Interviewer: A tryptophan stands out among the leucines at this site. What is the protein?

Designer: The target is the ubiquinone biosynthesis protein COQ7 from an Oceanospirillaceae bacterium. All structures and binding effects here are computed predictions, not laboratory measurements.

Interviewer: The target sequence is: MQSFGDIVAPSFVKQSFSRFMLRELRSDHAGEMGAVYIYKGVLAVTRDARVRNFAHNHLATEIQHLYFFDQWLPSNQHSKLIALWKLSGFLLGALSALMGKKVLFITIAAVETFVVKHYAQQINYLQTQGSQQEQALLPILEQLQAEEQHHRDDAEGRLMPNGPLAKLWCAVVGCGSALAVTIAKRV

The starting minibinder is: QDDTLKAKIEALRSFDYQFTLFFIFFRLMYKENGGGNRRRFRRARKLFRLAYRLFQAIMRKAKKEAKKQ

Predicted complex (target, then binder):
């Protein structure tokens, strides 16, 4: 299968992107930073070998995603609240891991479900409304989505049956992710 | 520049509310999933308090930058 590092990205030219797409890309960089820090938070607190292996594998992928956006997207297009995204990610990862692997996998599955949907909305925009220059990002966004979907499926494969409070927890995590994306698009 | 700083401050205030909700539901989830381990709960509470102090520091820095306007 094609790895993320094998995809050739077009050169970044700000004028080739709508304001909508620039905001989306800003949020993507912020989200990948948050994702990296989720797994750093997990690894800071867990001693469970299976959880550590899960986190190391996912972190390796998220680091590649972050490095792409970090170098490709000029710093003036990055979110100004990077410290907040690092902090929020670390807190979410560490606290959920402290609750045990059952809660951790529920939390990761919820985050990745949001992320897969977020990229899906961007892909749909490019396919239906994006300029020819913007559509050059489709292979990159599709690969990002596929790799995050793999992460979601991995976490979902580890889930146990859960009750209404777990569903409410997933809703809180989803709302937090949506709030973070909304803010990162503008700041 | 001024509008960006205002948006940053409003965003941080929204996150203050979200941090509060997160901690409330974190405690409920912890109890439901057999989290009677007081050591793990103390570690989680310490982590949350540290994170909230860092968040408050970020908030103070943003407010200080706004006053220089």
């Amino acid at each position: 299968m094609q790895s993320f590092g094998d995809i050739v990205a077009p050169s970044f030219v700000k004028q080739s992107f709508s304001r909508f797409m620039l905001r989306e890309l800003r949020s993507d960089h912020a989200g990948e930073m948050g994702a990296v820090y989720i797994y750093k938070g997990v690894l800071a607190v867990t001693r469970d070998a299976r959880v550590r292996n899960f986190a190391h594998n996912h972190l390796a992928t998220e680091i590649q995603h972050l490095y792409f956006f970090d170098q490709w997207l000029p710093s003036n297009q990055h979110s100004k609240l990077i410290a907040l995204w690092k902090l929020s990610g670390f807190l979410l990862g560490a606290l959920s891991a402290l609750m045990g692997k059952k809660v951790l996998f529920i939390t990761i599955a919820a985050v990745e479900t949001f992320v897969v949907k977020h990229y899906a909305q961007q892909i749909n925009y490019l396919q239906t409304q994006g300029s020819q220059q913007e559509q050059a990002l489709l292979p990159i966004l599709e690969q990002l989505q596929a790799e995050e979907q793999h992460h979601r499926d991995d976490a979902e494969g580890r889930l146990m049956p859960n009750g209404p409070l777990a569903k409410l927890w997933c809703a809180v995590v989803g709302c937090g992710s949506a709030l973070a994306v909304t803010i990162a698009k503008r700041v | 520049q001024d509008d960006t700083l205002k948006a940053k401050i409003e965003a941080l205030r929204s996150f203050d509310y979200q941090f509060t909700l997160f901690f409330i539901f974190f405690r409920l989830m912890y109890k439901e999933n057999g989290g009677g381990n007081r050591r793990r709960f103390r570690r989680a509470r310490k982590l949350f308090r540290l994170a909230y102090r860092l968040f408050q520091a970020i908030m103070r820095k943003a407010k200080k930058e706004a006053k220089k306007q």

How do they meet?

Designer: Two binder helices lie against a mostly helical, hydrophobic surface that includes that tryptophan, Trp169. The binder has 69 residues, so higher numbers belong to the target and lower ones to the binder unless I say otherwise. Each round builds on the best design so far.

Interviewer: We begin with F25Y/L47Y. Phe25 touches Leu168, Trp169 and Val172, while Leu47 meets Leu91, Ala94 and Leu95. What happens?

Designer: Predicted binding is greatly reduced, and the binder has no reliable placement. Putting two hydroxyls against hydrophobic surfaces may be costly.

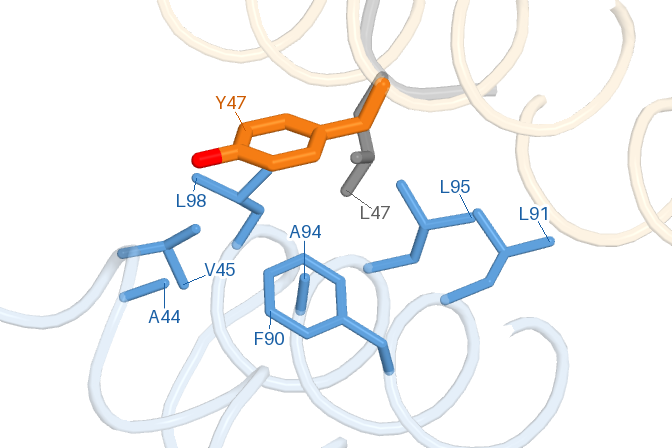
L47Y near target Leu91, Ala94 and Leu95, with the old side chain gray, the new one orange and target residues blue. Dashes in these pictures mark polar contacts in a single prediction; the description keeps to bonds found in a majority of the models.

Interviewer: And F25Y alone, at that Trp169 contact?

Designer: It comes out behind in the prediction, again with an uncertain pose. The setback is smaller, suggesting that L47Y adds a penalty in the pair.

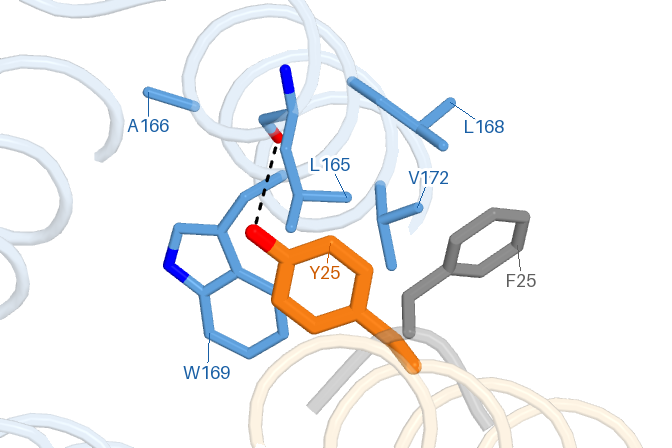
F25Y beside target Leu168, Trp169 and Val172.

Interviewer: What about E32V? Glu32 rests against Leu165.

Designer: That is predicted to be harmful, and no dependable pose emerges. Valine might seem a natural neighbor for leucine, but it is shorter, uncharged and less comfortable in a helix.

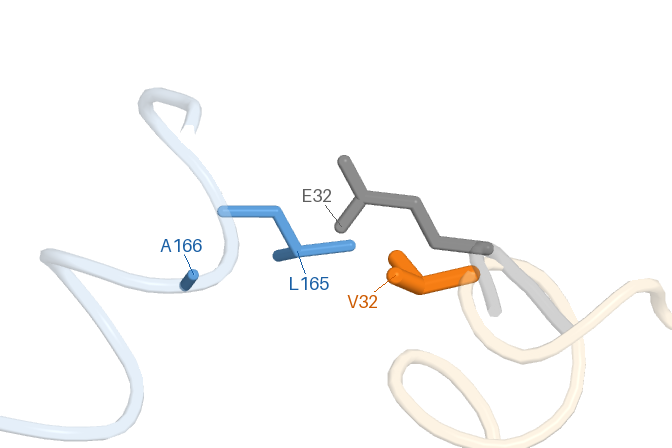
E32V near target Leu165 and Ala166.

Interviewer: F19Q replaces a ring that touches Leu91. How does it fare?

Designer: Predicted binding is reduced. The placement is too uncertain for reading contacts, though a polar amide is probably poor cover for leucine.

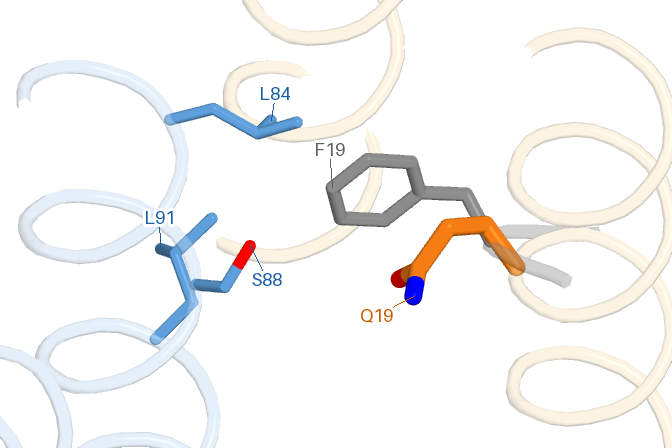
F19Q near target Leu84, Ser88 and Leu91.

Interviewer: Next is T4E/R43M/M59F. Thr4 touches Lys80, Arg43 touches Leu98, and Met59 has no consistent partner.

Designer: The trio is predicted to be beneficial and becomes the best design so far. Glu4 forms a salt bridge with Lys80, Met43 keeps the Leu98 contact, and Phe59 has no steady partner yet. Leu21 also reaches Val172. Charge pairing and a nonpolar neighbor for Leu98 both make sense, but I cannot divide the credit.

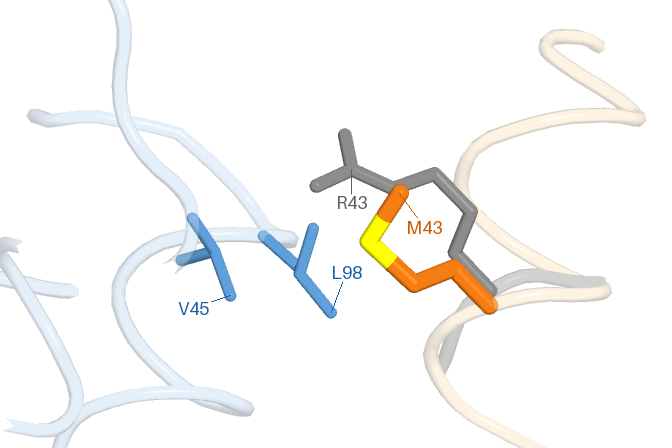
R43M near target Val45 and Leu98.

Interviewer: How does F25Y do in this background, where Phe25 still meets Leu168, Trp169 and Val172?

Designer: It falls far behind in the prediction, without a trustworthy pose. The mutations just adopted evidently do not accommodate the hydroxyl.

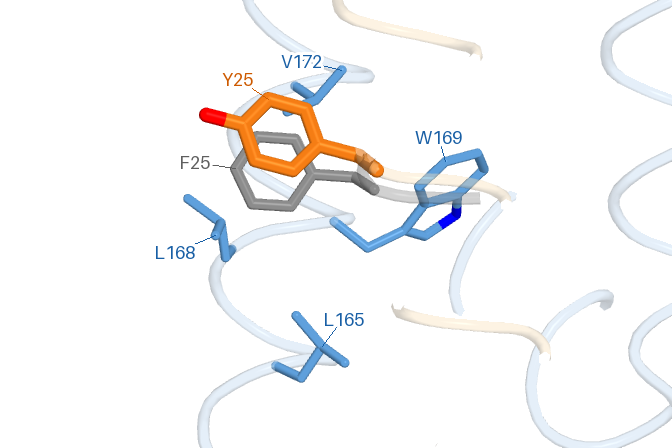
F25Y among target Leu165, Leu168, Trp169 and Val172.

Interviewer: Then S14I/E32K, where Ser14 contacts Leu179 and Glu32 contacts Leu165?

Designer: The pair is predicted to be deleterious. Both new side chains keep those partners, while Leu21 loses Val172. Extra hydrophobic bulk at position 14 finds no further partner, but either mutation could be responsible.

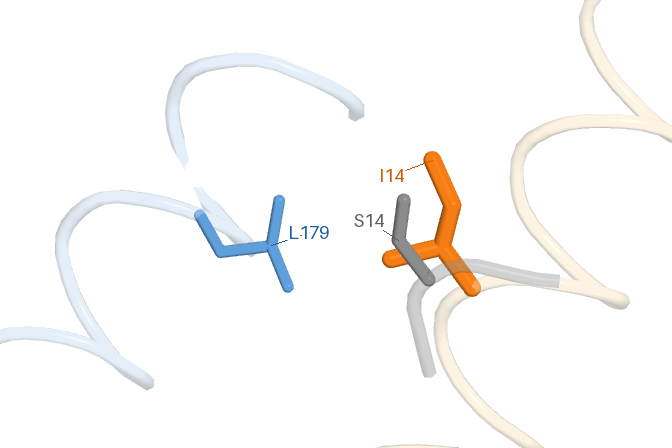
S14I beside target Leu179.

Interviewer: In K8L/M43R, Lys8 starts against Leu81 and Val187, and Met43 against Leu98. What is the result?

Designer: Predicted binding is essentially unchanged, so neither is kept. Leu8 touches only Val187, and Arg43 just grazes Leu98 and the target's Val45. Glu4 trades Lys80 for salt bridges with the target's Arg19 and Arg23. The mutations could be offsetting each other, or both could matter little here.

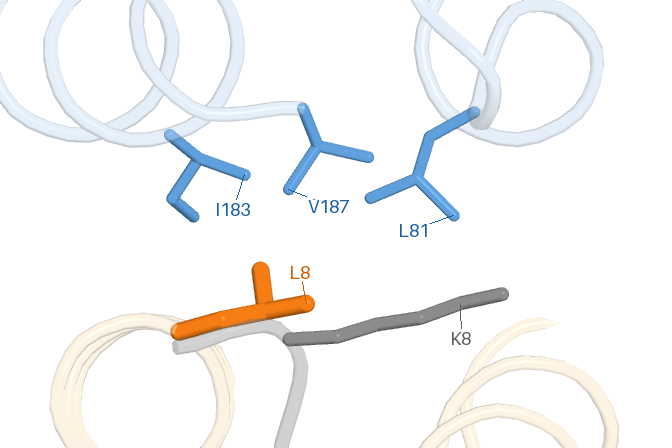
K8L near target Leu81, Ile183 and Val187.

Interviewer: What does A11W do? Ala11 sits against Ile183.

Designer: It is predicted to be very harmful, leaving the binding arrangement unresolved. Alanine probably lets the helices approach closely, with too little room for an indole ring.

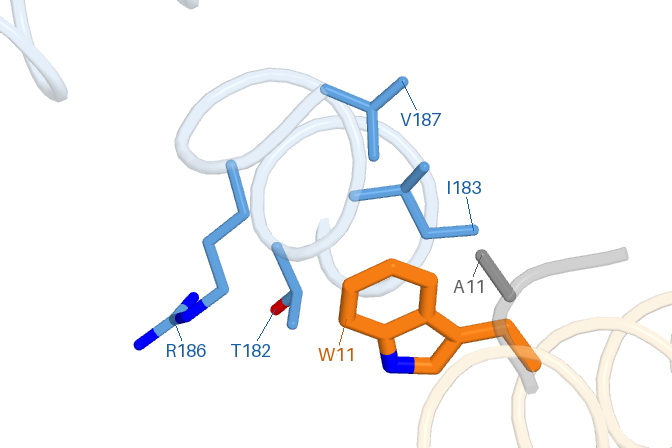
A11W near target Thr182, Ile183, Arg186 and Val187.

Interviewer: And E32K by itself, reversing the charge beside Leu165?

Designer: Predicted binding is reduced. Lys32 still touches Leu165, though Leu47 loses Ala94. Valine and lysine both remove a negative charge, which may matter, but the contacts reveal no charged partner to explain it.

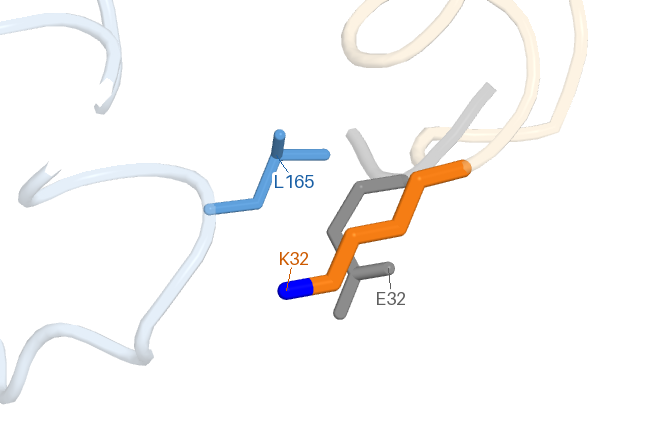
E32K beside target Leu165.

Interviewer: F48L changes a second-helix residue that contacts Leu91. What follows?

Designer: This design comes out behind in the prediction. Leu48 touches Leu95 instead, Ala51 loses Leu87, and Arg40 loses a hydrogen bond to the Leu98 backbone. The larger ring may help seat the whole helix.

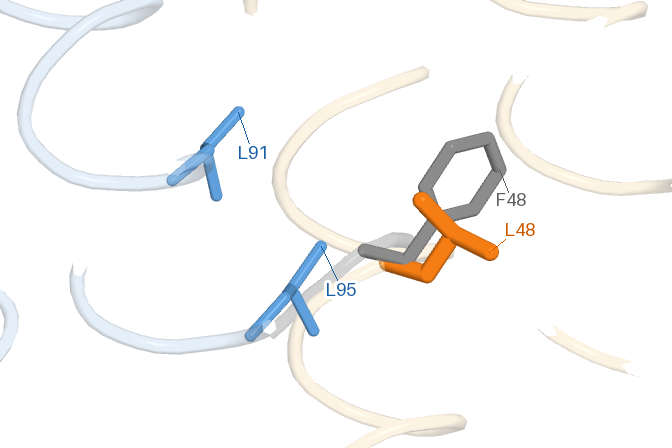
F48L near target Leu91 and Leu95.

Interviewer: F22L makes the same exchange at a ring touching Leu91, Leu92, Leu95 and Trp169.

Designer: The mutation is predicted to be deleterious. Leu22 keeps Leu91 and Trp169 but misses Leu92 and Leu95. It seems too small to span this patch.

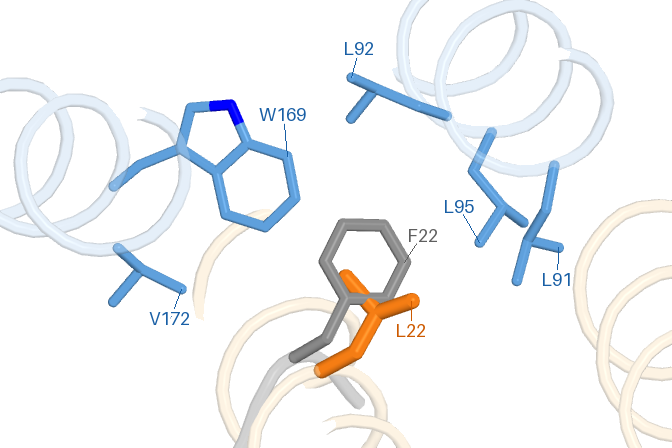
F22L among target Leu91, Leu92, Leu95, Trp169 and Val172.

Interviewer: Now K8L/F25Y. Lys8 lies against Leu81 and Val187, and Phe25 against Leu168, Trp169 and Val172.

Designer: Predicted binding is greatly improved, making this the best design so far. Leu8 holds both its partners, and Tyr25 adds Leu165 to the ring's contacts. Ala7 reaches Arg186, which also forms a salt bridge with Glu10. F25Y alone does badly in this same background, so K8L makes the difference. Perhaps leucine suits its nonpolar neighbors better and settles the helix so that tyrosine fits.

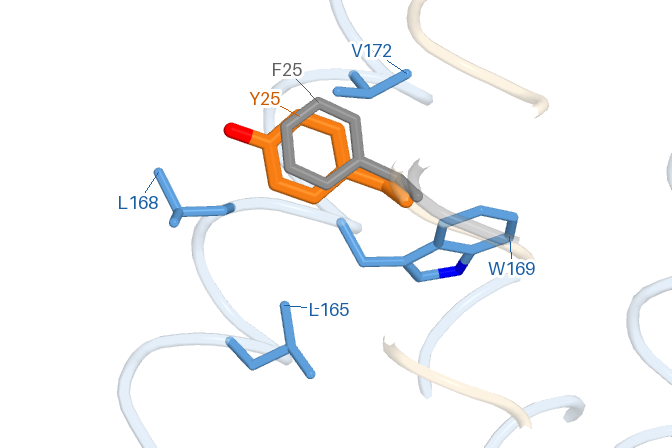
F25Y against target Leu165, Leu168, Trp169 and Val172.

Interviewer: What about F15E/F26L/N33L? Phe15 touches Leu84; Phe26 touches Leu95, Met99 and Trp169; and Asn33 touches Val103.

Designer: Together they are predicted to be harmful, and the binder shifts. Glu15 has no stable partner, Leu26 loses Leu95, and the salt bridge between Glu4 and Lys80 disappears. Leu33 adds Lys102 and Ala166, and Tyr25 hydrogen-bonds to the target backbone, but these gains apparently cannot offset losing two rings.

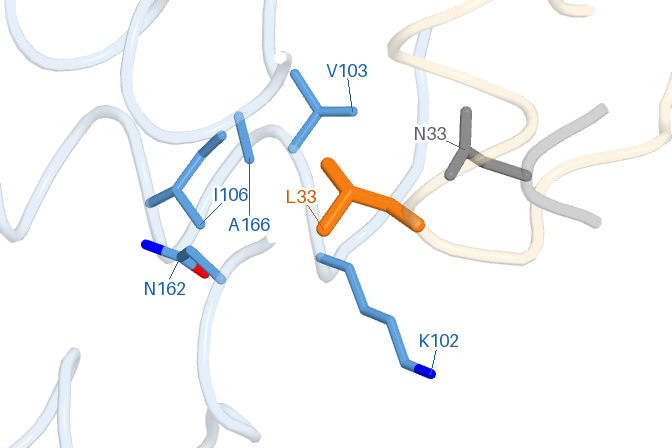
N33L near target Lys102, Val103 and Ala166, with the old binder overlaid on the new pose.

Interviewer: And F22I/F26M? Both rings contact Leu95 and Trp169, with Phe22 also on Leu91 and Leu92, and Phe26 on Met99.

Designer: That pair lands far behind in the prediction. Ile22 retains only Trp169, Met26 loses it, and Tyr25 leaves Leu168 and Val172. Hydrophobicity alone seems insufficient without the rings' breadth.

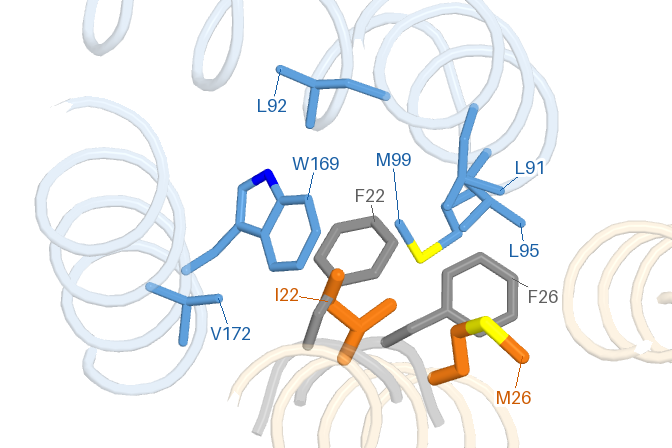
F22I/F26M near target Leu91, Leu92, Leu95, Met99 and Trp169.

Interviewer: In Y30L/F59W, Tyr30 starts against Met99, and Phe59 by now touches Leu84. How does that go?

Designer: Predicted binding is sharply reduced, with no credible pose. Leucine might cover Met99 poorly, or tryptophan might crowd Leu84; the pair does not tell us which.

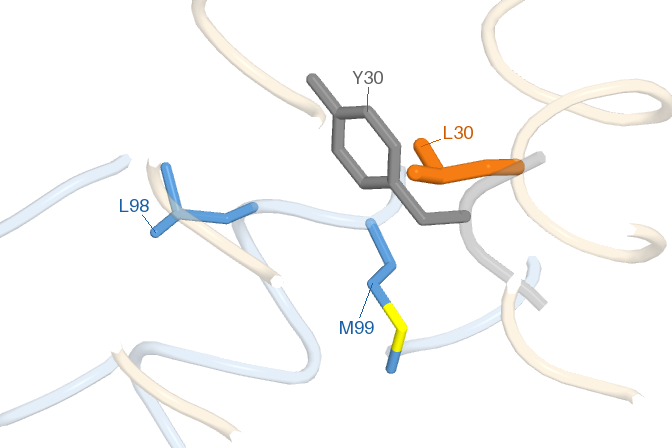
Y30L near target Leu98 and Met99.

Interviewer: F55S replaces a ring contacting Leu84, Leu87, Ser88 and Leu91. What is the effect?

Designer: It is predicted to be beneficial and gives the best design so far. Ser55 only brushes Leu84 and Leu87, but Phe19 and Phe48 regain Leu91, and Ala51 regains Leu87. Removing bulk may let these neighbors settle closer. The gain comes despite losing the salt bridges to Lys80 and Arg186.

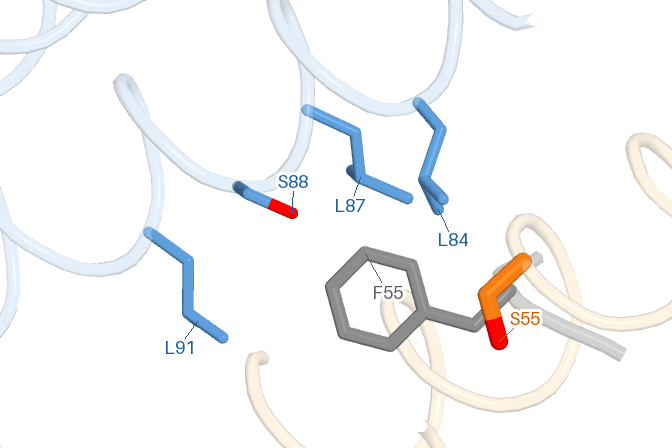
F55S near target Leu84, Leu87, Ser88 and Leu91.

Interviewer: And S14I/E32K on this design, with Ser14 still at Leu179 and Glu32 at Leu165?

Designer: Here the pair is predicted to be strongly deleterious. Both old contacts persist and Ile14 adds Ile183, but Phe22 loses Val172, Tyr30 loses Met99 and Asn33 loses Val103. A local gain may come at the expense of fit along the helix, though the mutations are not separated in this background.

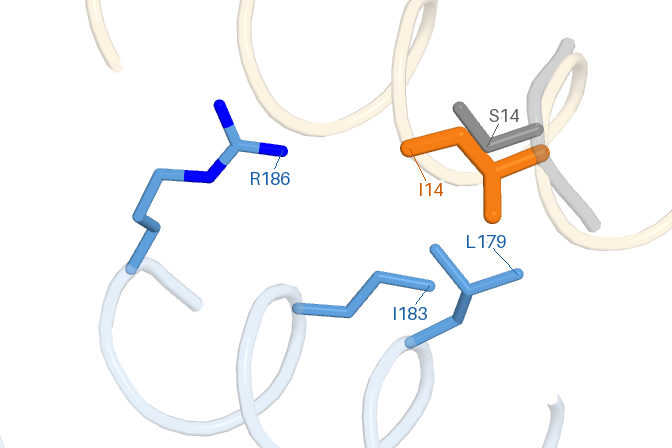
S14I near target Leu179, Ile183 and Arg186.

Interviewer: Which design is best overall?

Designer: The one carrying T4E/K8L/F25Y/R43M/F55S/M59F. It comes out far ahead of the start in the prediction, with a confidently modelled interface.

Its sequence is: QDDELKALIEALRSFDYQFTLFFIYFRLMYKENGGGNRRRFRMARKLFRLAYRLSQAIFRKAKKEAKKQ

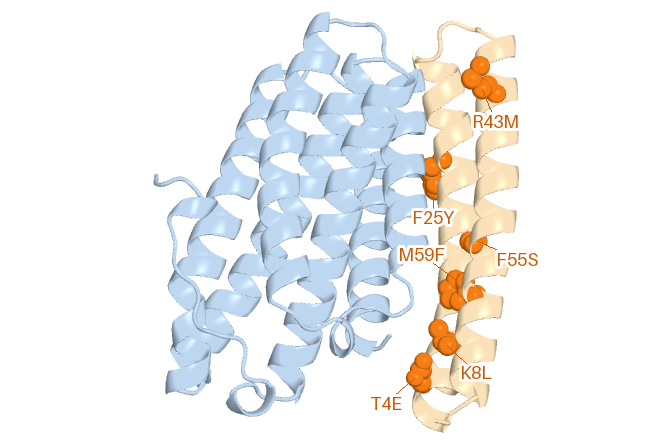
The final complex, with the target pale blue, the binder pale orange and side chains that differ from the start as orange spheres.

Interviewer: What does this target want from a binder?

Designer: The predictions favor broad hydrophobic coverage, with aromatic rings at binder positions 22, 25 and 26 around Trp169, and phenylalanines at 19 and 48 against Leu91. Tyr25 is favored only alongside Leu8, which meets Leu81 and Val187. Phe15, Tyr30 and Leu47 seem worth keeping, though that evidence comes from combined mutations. In the final model, Met29 spreads from Met99 to Trp169, and Gln18 and Arg40 hydrogen-bond to the backbones of Val172 and Leu98.

Small residues are favored at 11, facing Ile183, and at 55, near Leu84 and Leu87. The predictions argue against great bulk at 11, glutamine at 19, smaller side chains at 22 or 48, and valine or lysine in place of Glu32. The salt bridges appear dispensable, while close nonpolar fit seems to matter most.